# A nanobody against a Bacteroidota copper chaperone

The starting nanobody sat against the strands and neighbouring loops of its target, a copper chaperone from Bacteroidota. All structures and binding outcomes described here were predicted in silico, and none was measured.

Target sequence: MDALPQKTVLIFKTNIKHHDDVSVVTPLLNQTHGIHQWNVATDDVDKVLRIETFQLQADEIINLINSAGYHCEEFLY

Starting nanobody: EVQLVESGGGLVQTGDSLRLSCAASGSTSRPLIQAWFRQAPGKQRELVARVFSDGVLDYADFAKVRFTISRDTAKQTVYLQMSSLRPEDTAVYYCAVYVGGRIYWGQGTQVTVSS

Modelled complex:
């Protein structure tokens, strides 16, 4: 590929708060095609999850995180 | 707790460059997100660019080629370098930071681009 599609950044409020929680979501996020990179700010009040993606939509991420047992809602700021 | 002061706006011609600055004072906590938004008359406020605490950048589509967000952490200042300005870039530009579960806004700086 001589050019990449446009990358978007999606951010979410979550309750992924402890290292154990991160360990649960890590393989799910790492195995999801379409996620370029991700990060959870566990020291932040809202435990903000950041997803860098070229094609995934917010609702797909919400469904994935909810399936792992965690809260996830789109952060619009 | 956090105060933001934008500067660098003004009247410029199509094709000019302009650098906006946002100086932060007050709280010493490092922001999770530092951002620029803009609002043109009669339109909704829209994201221009943001930078996350780990350095990841996110730009609106209209800004990806022509604008660059950057930080000077020593001065607690965030910049927006705007190049190849067009009349449609005319807006009030707002600095914002998200820290400690709160979002803080500056008062805005006017950018006007004439033909």
């Amino acid at each position: 590929m001589d050019a990449l599609p446009q990358k978007t950044v999606l951010i979410f409020k979550t309750n992924i708060k402890h290292h154990d929680d991160v360990s649960v979501v890590t393989p799910l996020l790492n195995q999801t095609h379409g996620i370029h990179q991700w990060n959870v700010a566990t020291d932040d009040v809202d435990k903000v999850l950041r997803i860098e993606t070229f094609q995934l939509q917010a609702d797909e991420i919400i469904n994935l995180i909810n399936s792992a047992g965690y809260h996830c809602e789109e952060f619009l700021y | 707790e956090v105060q933001l002061v934008e500067s660098g706006g003004g009247l410029v011609q199509t094709g000019d460059s302009l650098r906006l600055s946002c100086a932060a004072s007050g709280s010493t906590s490092r922001p999770l997100i530092q951002a620029w938004f803009r609002q043109a008359p009669g339109k909704q406020r829209e994201l221009v660019a943001r930078v996350f605490s780990d350095g990841v950048l996110d730009y609106a589509d209209f800004a990806k080629v022509r604008f660059t967000i950057s930080r000077d952490t020593a001065k607690q200042t965030v910049y927006l370098q705007m190049s190849s300005l067009r009349p449609e870039d005319t807006a009030v530009y707002y600095c914002a930071v998200y820290v400690g579960g709160r979002i803080y806004w500056g008062q805005g700086t006017q950018v006007t681009v004439s033909s």

Residues are numbered sequentially along each chain, without an antibody numbering scheme. In CDR1, Leu32 lay against target Ala41, Asp44 and Val48, and Ile33 against target Phe75. CDR2 covered target Val9, Ile11 and Arg50. From CDR3, Tyr98 reached the acidic loop around target Asp46, while Ile103 joined framework Phe37 at the target's terminal Tyr77. Framework Lys64 hydrogen-bonded to the backbone of target Lys7.

Each mutant was compared with the parent sequence, meaning the best design up to that point.

## D58F

Asp58 in CDR2 rested against target Val9. Replacing it with phenylalanine was predicted to be very harmful, and no reliable binding pose emerged. Although a ring might seem a natural partner for valine, the lost carboxylate may have mattered more than any added hydrophobic surface.

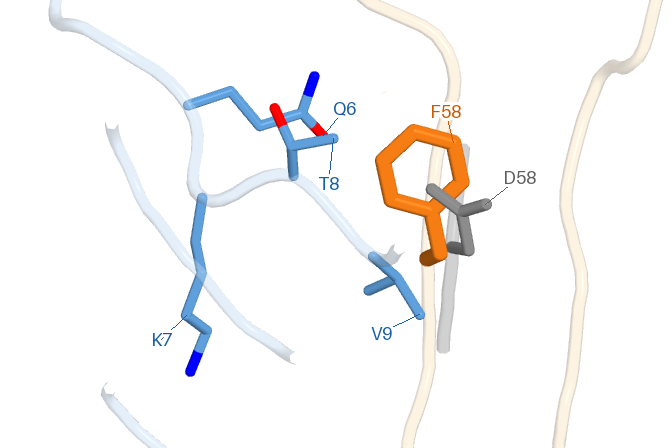
D58F near target Gln6, Lys7, Thr8 and Val9, with the old side chain gray, the new one orange and target residues blue. Each close-up shows one of several predicted models, with close polar atoms joined by dashes; the description keeps to bonds found in a majority of the models.

## D58W

Tryptophan next took the place of the same aspartate beside target Val9. This mutant was predicted to bind far worse and could not be placed with confidence. Like phenylalanine, tryptophan removed a charge and added bulk, so the two effects could not be separated here.

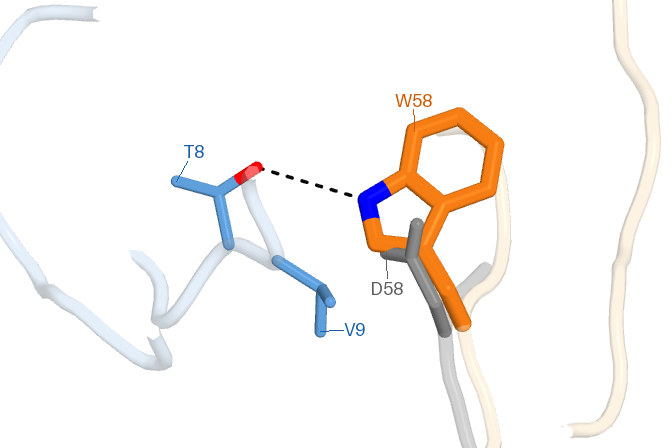
D58W beside target Thr8 and Val9.

## V56Y

Val56 in CDR2 leaned on target Arg50. Tyrosine there was predicted to be harmless, but offered no advantage and was not kept. It touched target Val9, Arg50 and Glu52 and hydrogen-bonded to the glutamate, while binder Leu32 lost contact with target Ala41. The gains and the loss may have cancelled.

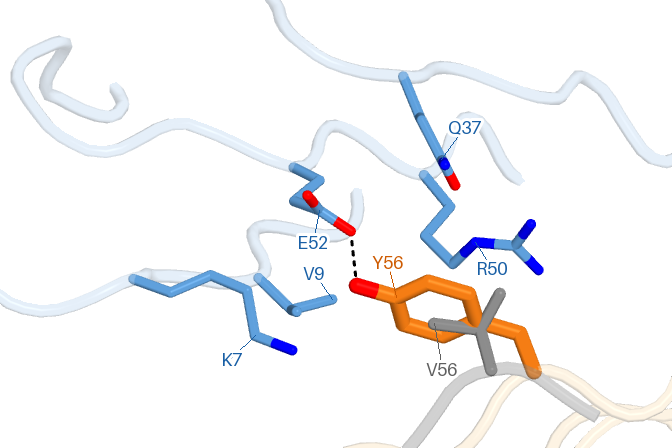
V56Y among target Lys7, Val9, Gln37, Arg50 and Glu52.

## F52L

The ring of Phe52 in CDR2 covered target Val9, Ile11 and Arg50. With leucine in its place, predicted binding was about the same, and the parent sequence stayed. The nanobody adopted a different pose, however, with Leu52 against target His18. The tie therefore did not show that leucine could do the ring's job at the original site.

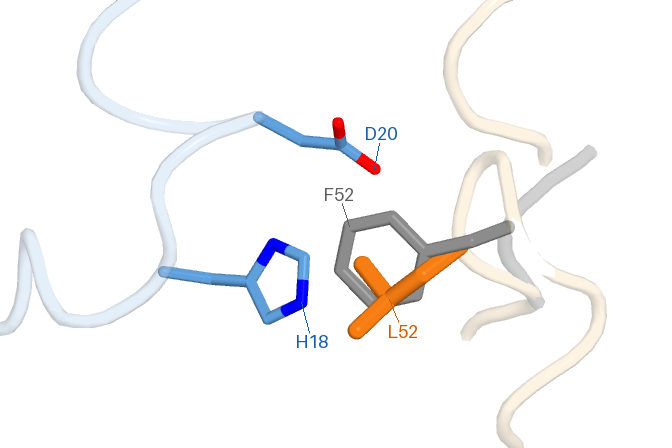
An overlay of F52L with target His18 and Asp20.

## Y98D

Tyr98 in CDR3 contacted target Asp44, Asp46, Val48 and Phe75, with a hydrogen bond to Asp46. Aspartate was predicted to be severely harmful, leaving no dependable pose. It probably brought negative charge to an already acidic loop while giving up the reach needed for packing.

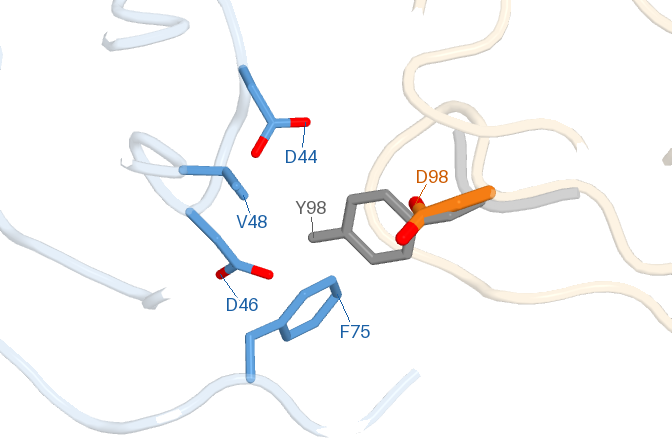
An overlay of Y98D with target Asp44, Asp46, Val48 and Phe75.

## F52D

This edit exchanged Phe52, over target Val9, Ile11 and Arg50, for aspartate. Much worse binding was predicted. The pose changed again, and Asp52 only grazed target Lys17. Since neither replacement preserved the original arrangement, the aromatic ring probably helped seat the nanobody on this largely nonpolar patch.

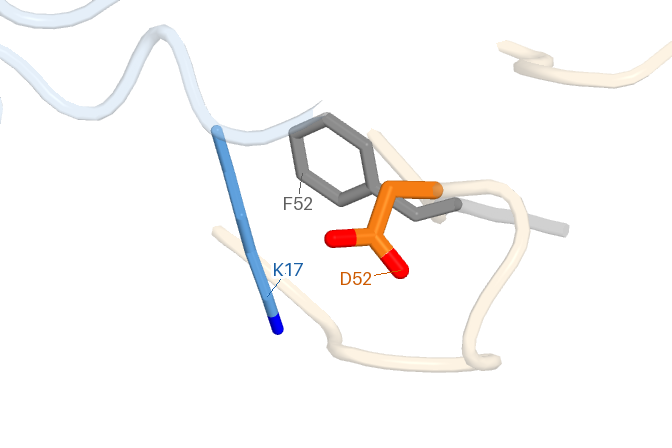
An overlay of F52D with target Lys17.

## R50G

The binder's own Arg50, in CDR2, hydrogen-bonded to the backbone of target Val9 and Tyr77. Trimming it to glycine was predicted to be harmless, and the parent sequence was retained. Gly50 made no lasting contact with the target. The arginine's bonds may have barely repaid the cost of stripping water from a charged group.

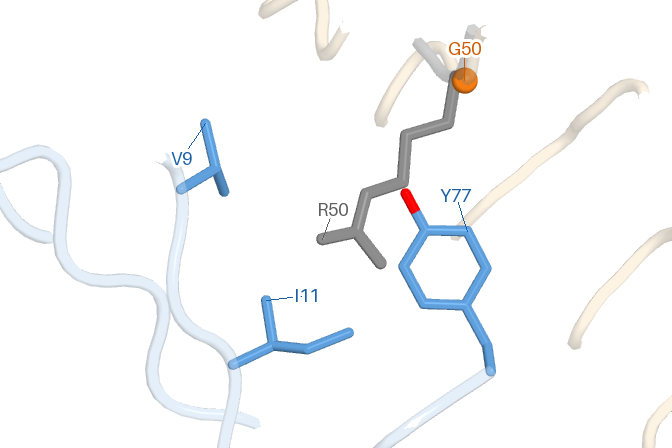
R50G near target Val9, Ile11 and Tyr77.

## I33F

Ile33 in CDR1, which packed against target Phe75, became phenylalanine. The mutant was predicted to bind better and became the parent sequence. Phe33 kept the contact with Phe75, and pairing aromatic rings may have improved the fit. The gain came even though binder Leu32 withdrew from target Ala41 and Asp44, and binder Arg50 lost its bond to target Val9.

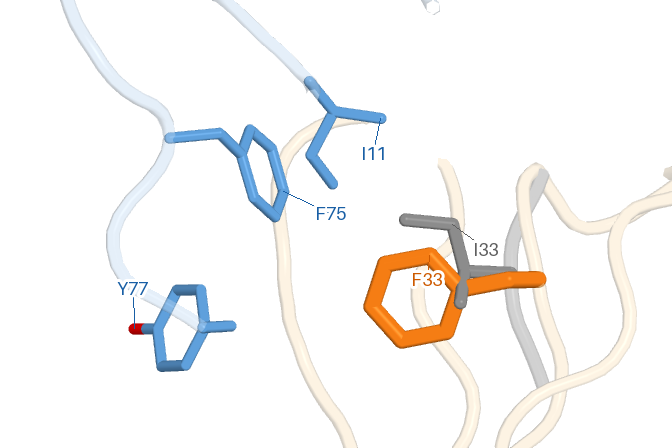
I33F beside target Ile11, Phe75 and Tyr77.

## Y98D with Phe33 in place

In the new parent sequence, Tyr98 hydrogen-bonded to target Asp46 and lay against target Phe75 and Tyr77. Aspartate was again predicted to be very harmful, and no trustworthy pose resulted. The repeat suggested that a short, acidic side chain suited this site poorly in either background.

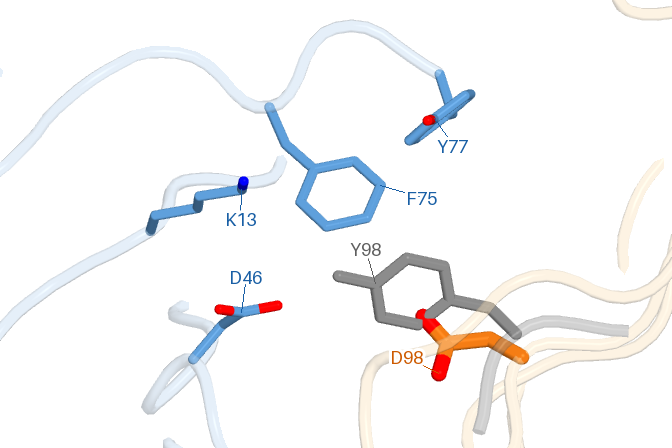
An overlay of Y98D with target Lys13, Asp46, Phe75 and Tyr77.

## I103D

Ile103 in CDR3 flanked target Tyr77. Changing it to aspartate was predicted to weaken binding. Asp103 had no persistent partner, and binder Tyr98 also lost contact with Tyr77, although binder Lys64 gained a hydrogen bond to target Gln6. A carboxylate was probably a poor substitute for a hydrocarbon surface beside the ring.

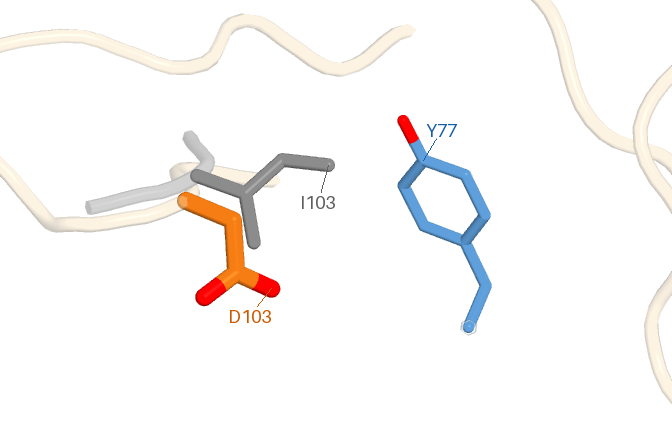
I103D next to target Tyr77.

## D58V

Valine, similar in size to aspartate, replaced Asp58 at its contact with target Val9. The mutant was predicted to bind much worse. Val58 still touched Val9, but binder Lys64 lost its hydrogen bond to the backbone of target Lys7. Bulk alone thus could not account for the losses at this position. The carboxylate may have helped organize the nearby lysines, though the contacts did not establish this.

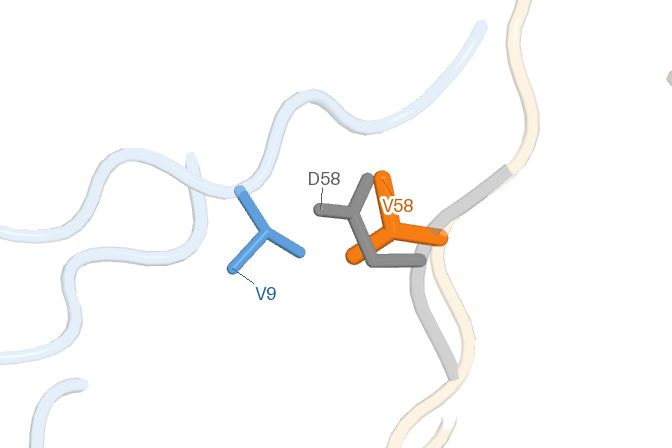
D58V beside target Val9.

## G100Q

Gly100 in CDR3 merely brushed target Val45. Glutamine there was predicted to be helpful, and the edit was carried forward alongside I33F. Gln100 packed against Val45 and hydrogen-bonded to the backbone of target Asp43 and Val45. Its neutral amide apparently let it grip the acidic loop without bringing in more negative charge.

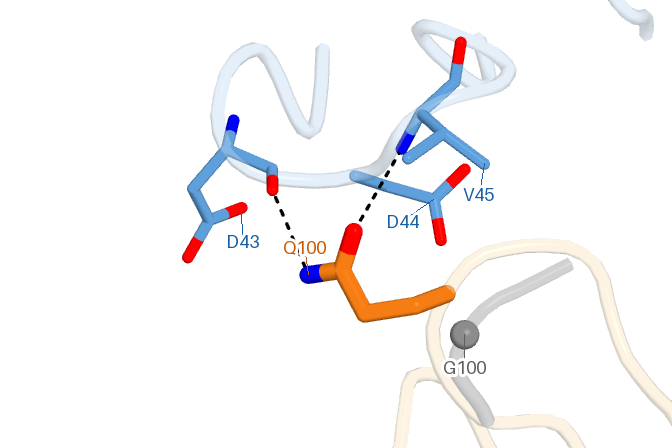
G100Q at target Asp43, Asp44 and Val45.

## Y98R

Tyr98, still bonded to target Asp46 and touching target Phe75 and Tyr77, was changed to arginine. Better binding was predicted, making this mutant the parent sequence. Arg98 formed a salt bridge with Asp46, packed against Phe75 and hydrogen-bonded to the backbone of Tyr77. These interactions apparently outweighed the like charge of nearby target Lys13. The neighbours adjusted too: binder Phe33 moved from Phe75 to Tyr77, and binder Arg50 switched its backbone bond from Tyr77 to target Leu76.

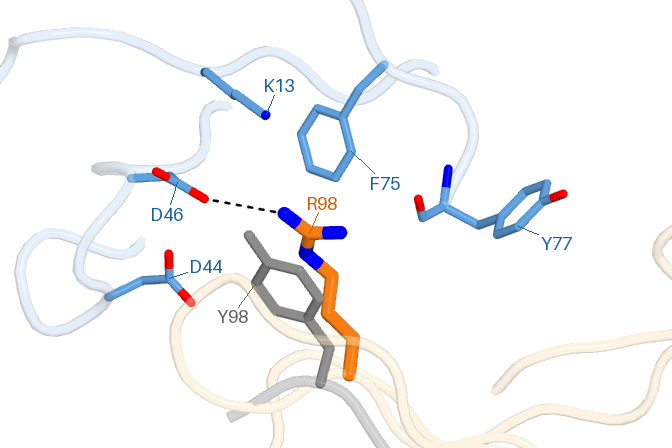
Y98R among target Lys13, Asp44, Asp46, Phe75 and Tyr77.

## R98G

Glycine then replaced Arg98, which linked target Asp46, Phe75 and Tyr77 and lay close to target Lys13. The edit was predicted to be highly harmful, with no credible pose remaining. Tyrosine and arginine could each span the acidic loop and the aromatic residues, whereas glycine and aspartate presumably fell short.

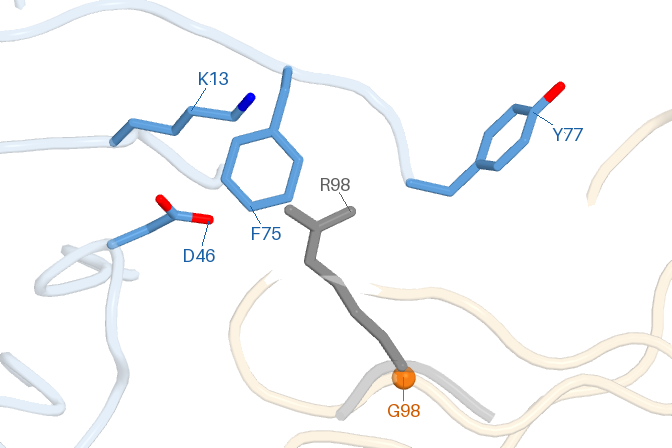
An overlay of R98G with target Lys13, Asp46, Phe75 and Tyr77.

## L57I

Leu57 in CDR2 had only glancing contact with target Lys7 and Val9. The swap to isoleucine was predicted to be harmless, and the parent sequence stood. Ile57 was just as peripheral, which probably explained why moving the side chain's branch point mattered so little.

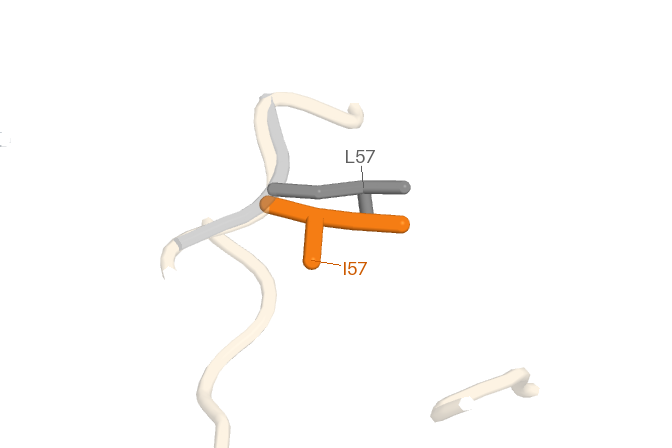
L57I, with no target residue near enough to be drawn.

## R30H

Arg30 in CDR1 formed a salt bridge with target Asp43 in the parent sequence. Histidine left predicted binding essentially unchanged and was not adopted. His30 made no stable contact with the target, suggesting that the bridge had contributed little, as is common for ion pairs exposed to water.

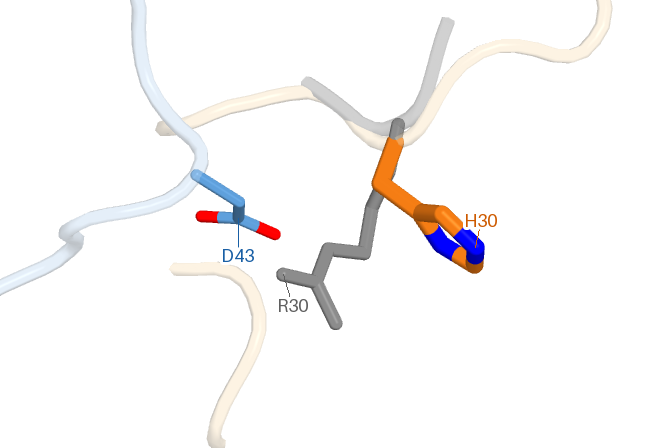
R30H near target Asp43.

## The resulting design

The best design combined I33F, G100Q and Y98R. It had a confidently modelled interface and was predicted to bind far better than the starting nanobody.

Final nanobody: EVQLVESGGGLVQTGDSLRLSCAASGSTSRPLFQAWFRQAPGKQRELVARVFSDGVLDYADFAKVRFTISRDTAKQTVYLQMSSLRPEDTAVYYCAVRVQGRIYWGQGTQVTVSS

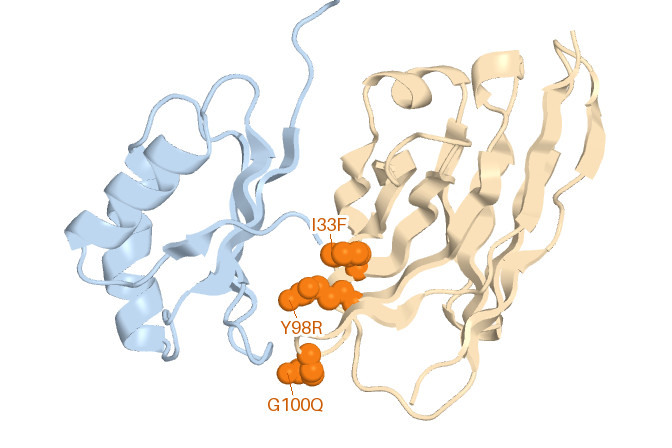
The whole final complex, with the target pale blue, the binder pale orange and the side chains changed by I33F, Y98R and G100Q as orange spheres.

## What this target wants from a binder

At the acidic loop from target Asp43 to Asp46, the predictions favored long side chains that donate hydrogen bonds. Binder position 98 was central: arginine did best, pairing with Asp46 while reaching target Phe75 and Tyr77, and tyrosine also served. Glutamine at binder position 100 added bonds to the loop's backbone.

Around target Phe75 and Tyr77, the predictions favored aromatic and hydrophobic partners, namely binder Phe33 and Ile103. Framework Phe37 and Trp105 also touched Tyr77 but were not varied. On the target's strands, binder Phe52 held the modelled pose over Val9, Ile11 and Arg50, and binder Asp58 was preferred to every hydrophobic replacement tried.

The edits to avoid, on these predictions, were aspartate at binder positions 52, 98 and 103, glycine at 98, and nonpolar residues at 58. Binder positions 30, 50, 56 and 57 each tolerated the substitution tested, so a salt bridge or hydrogen bond in a model did not by itself mark a position as important.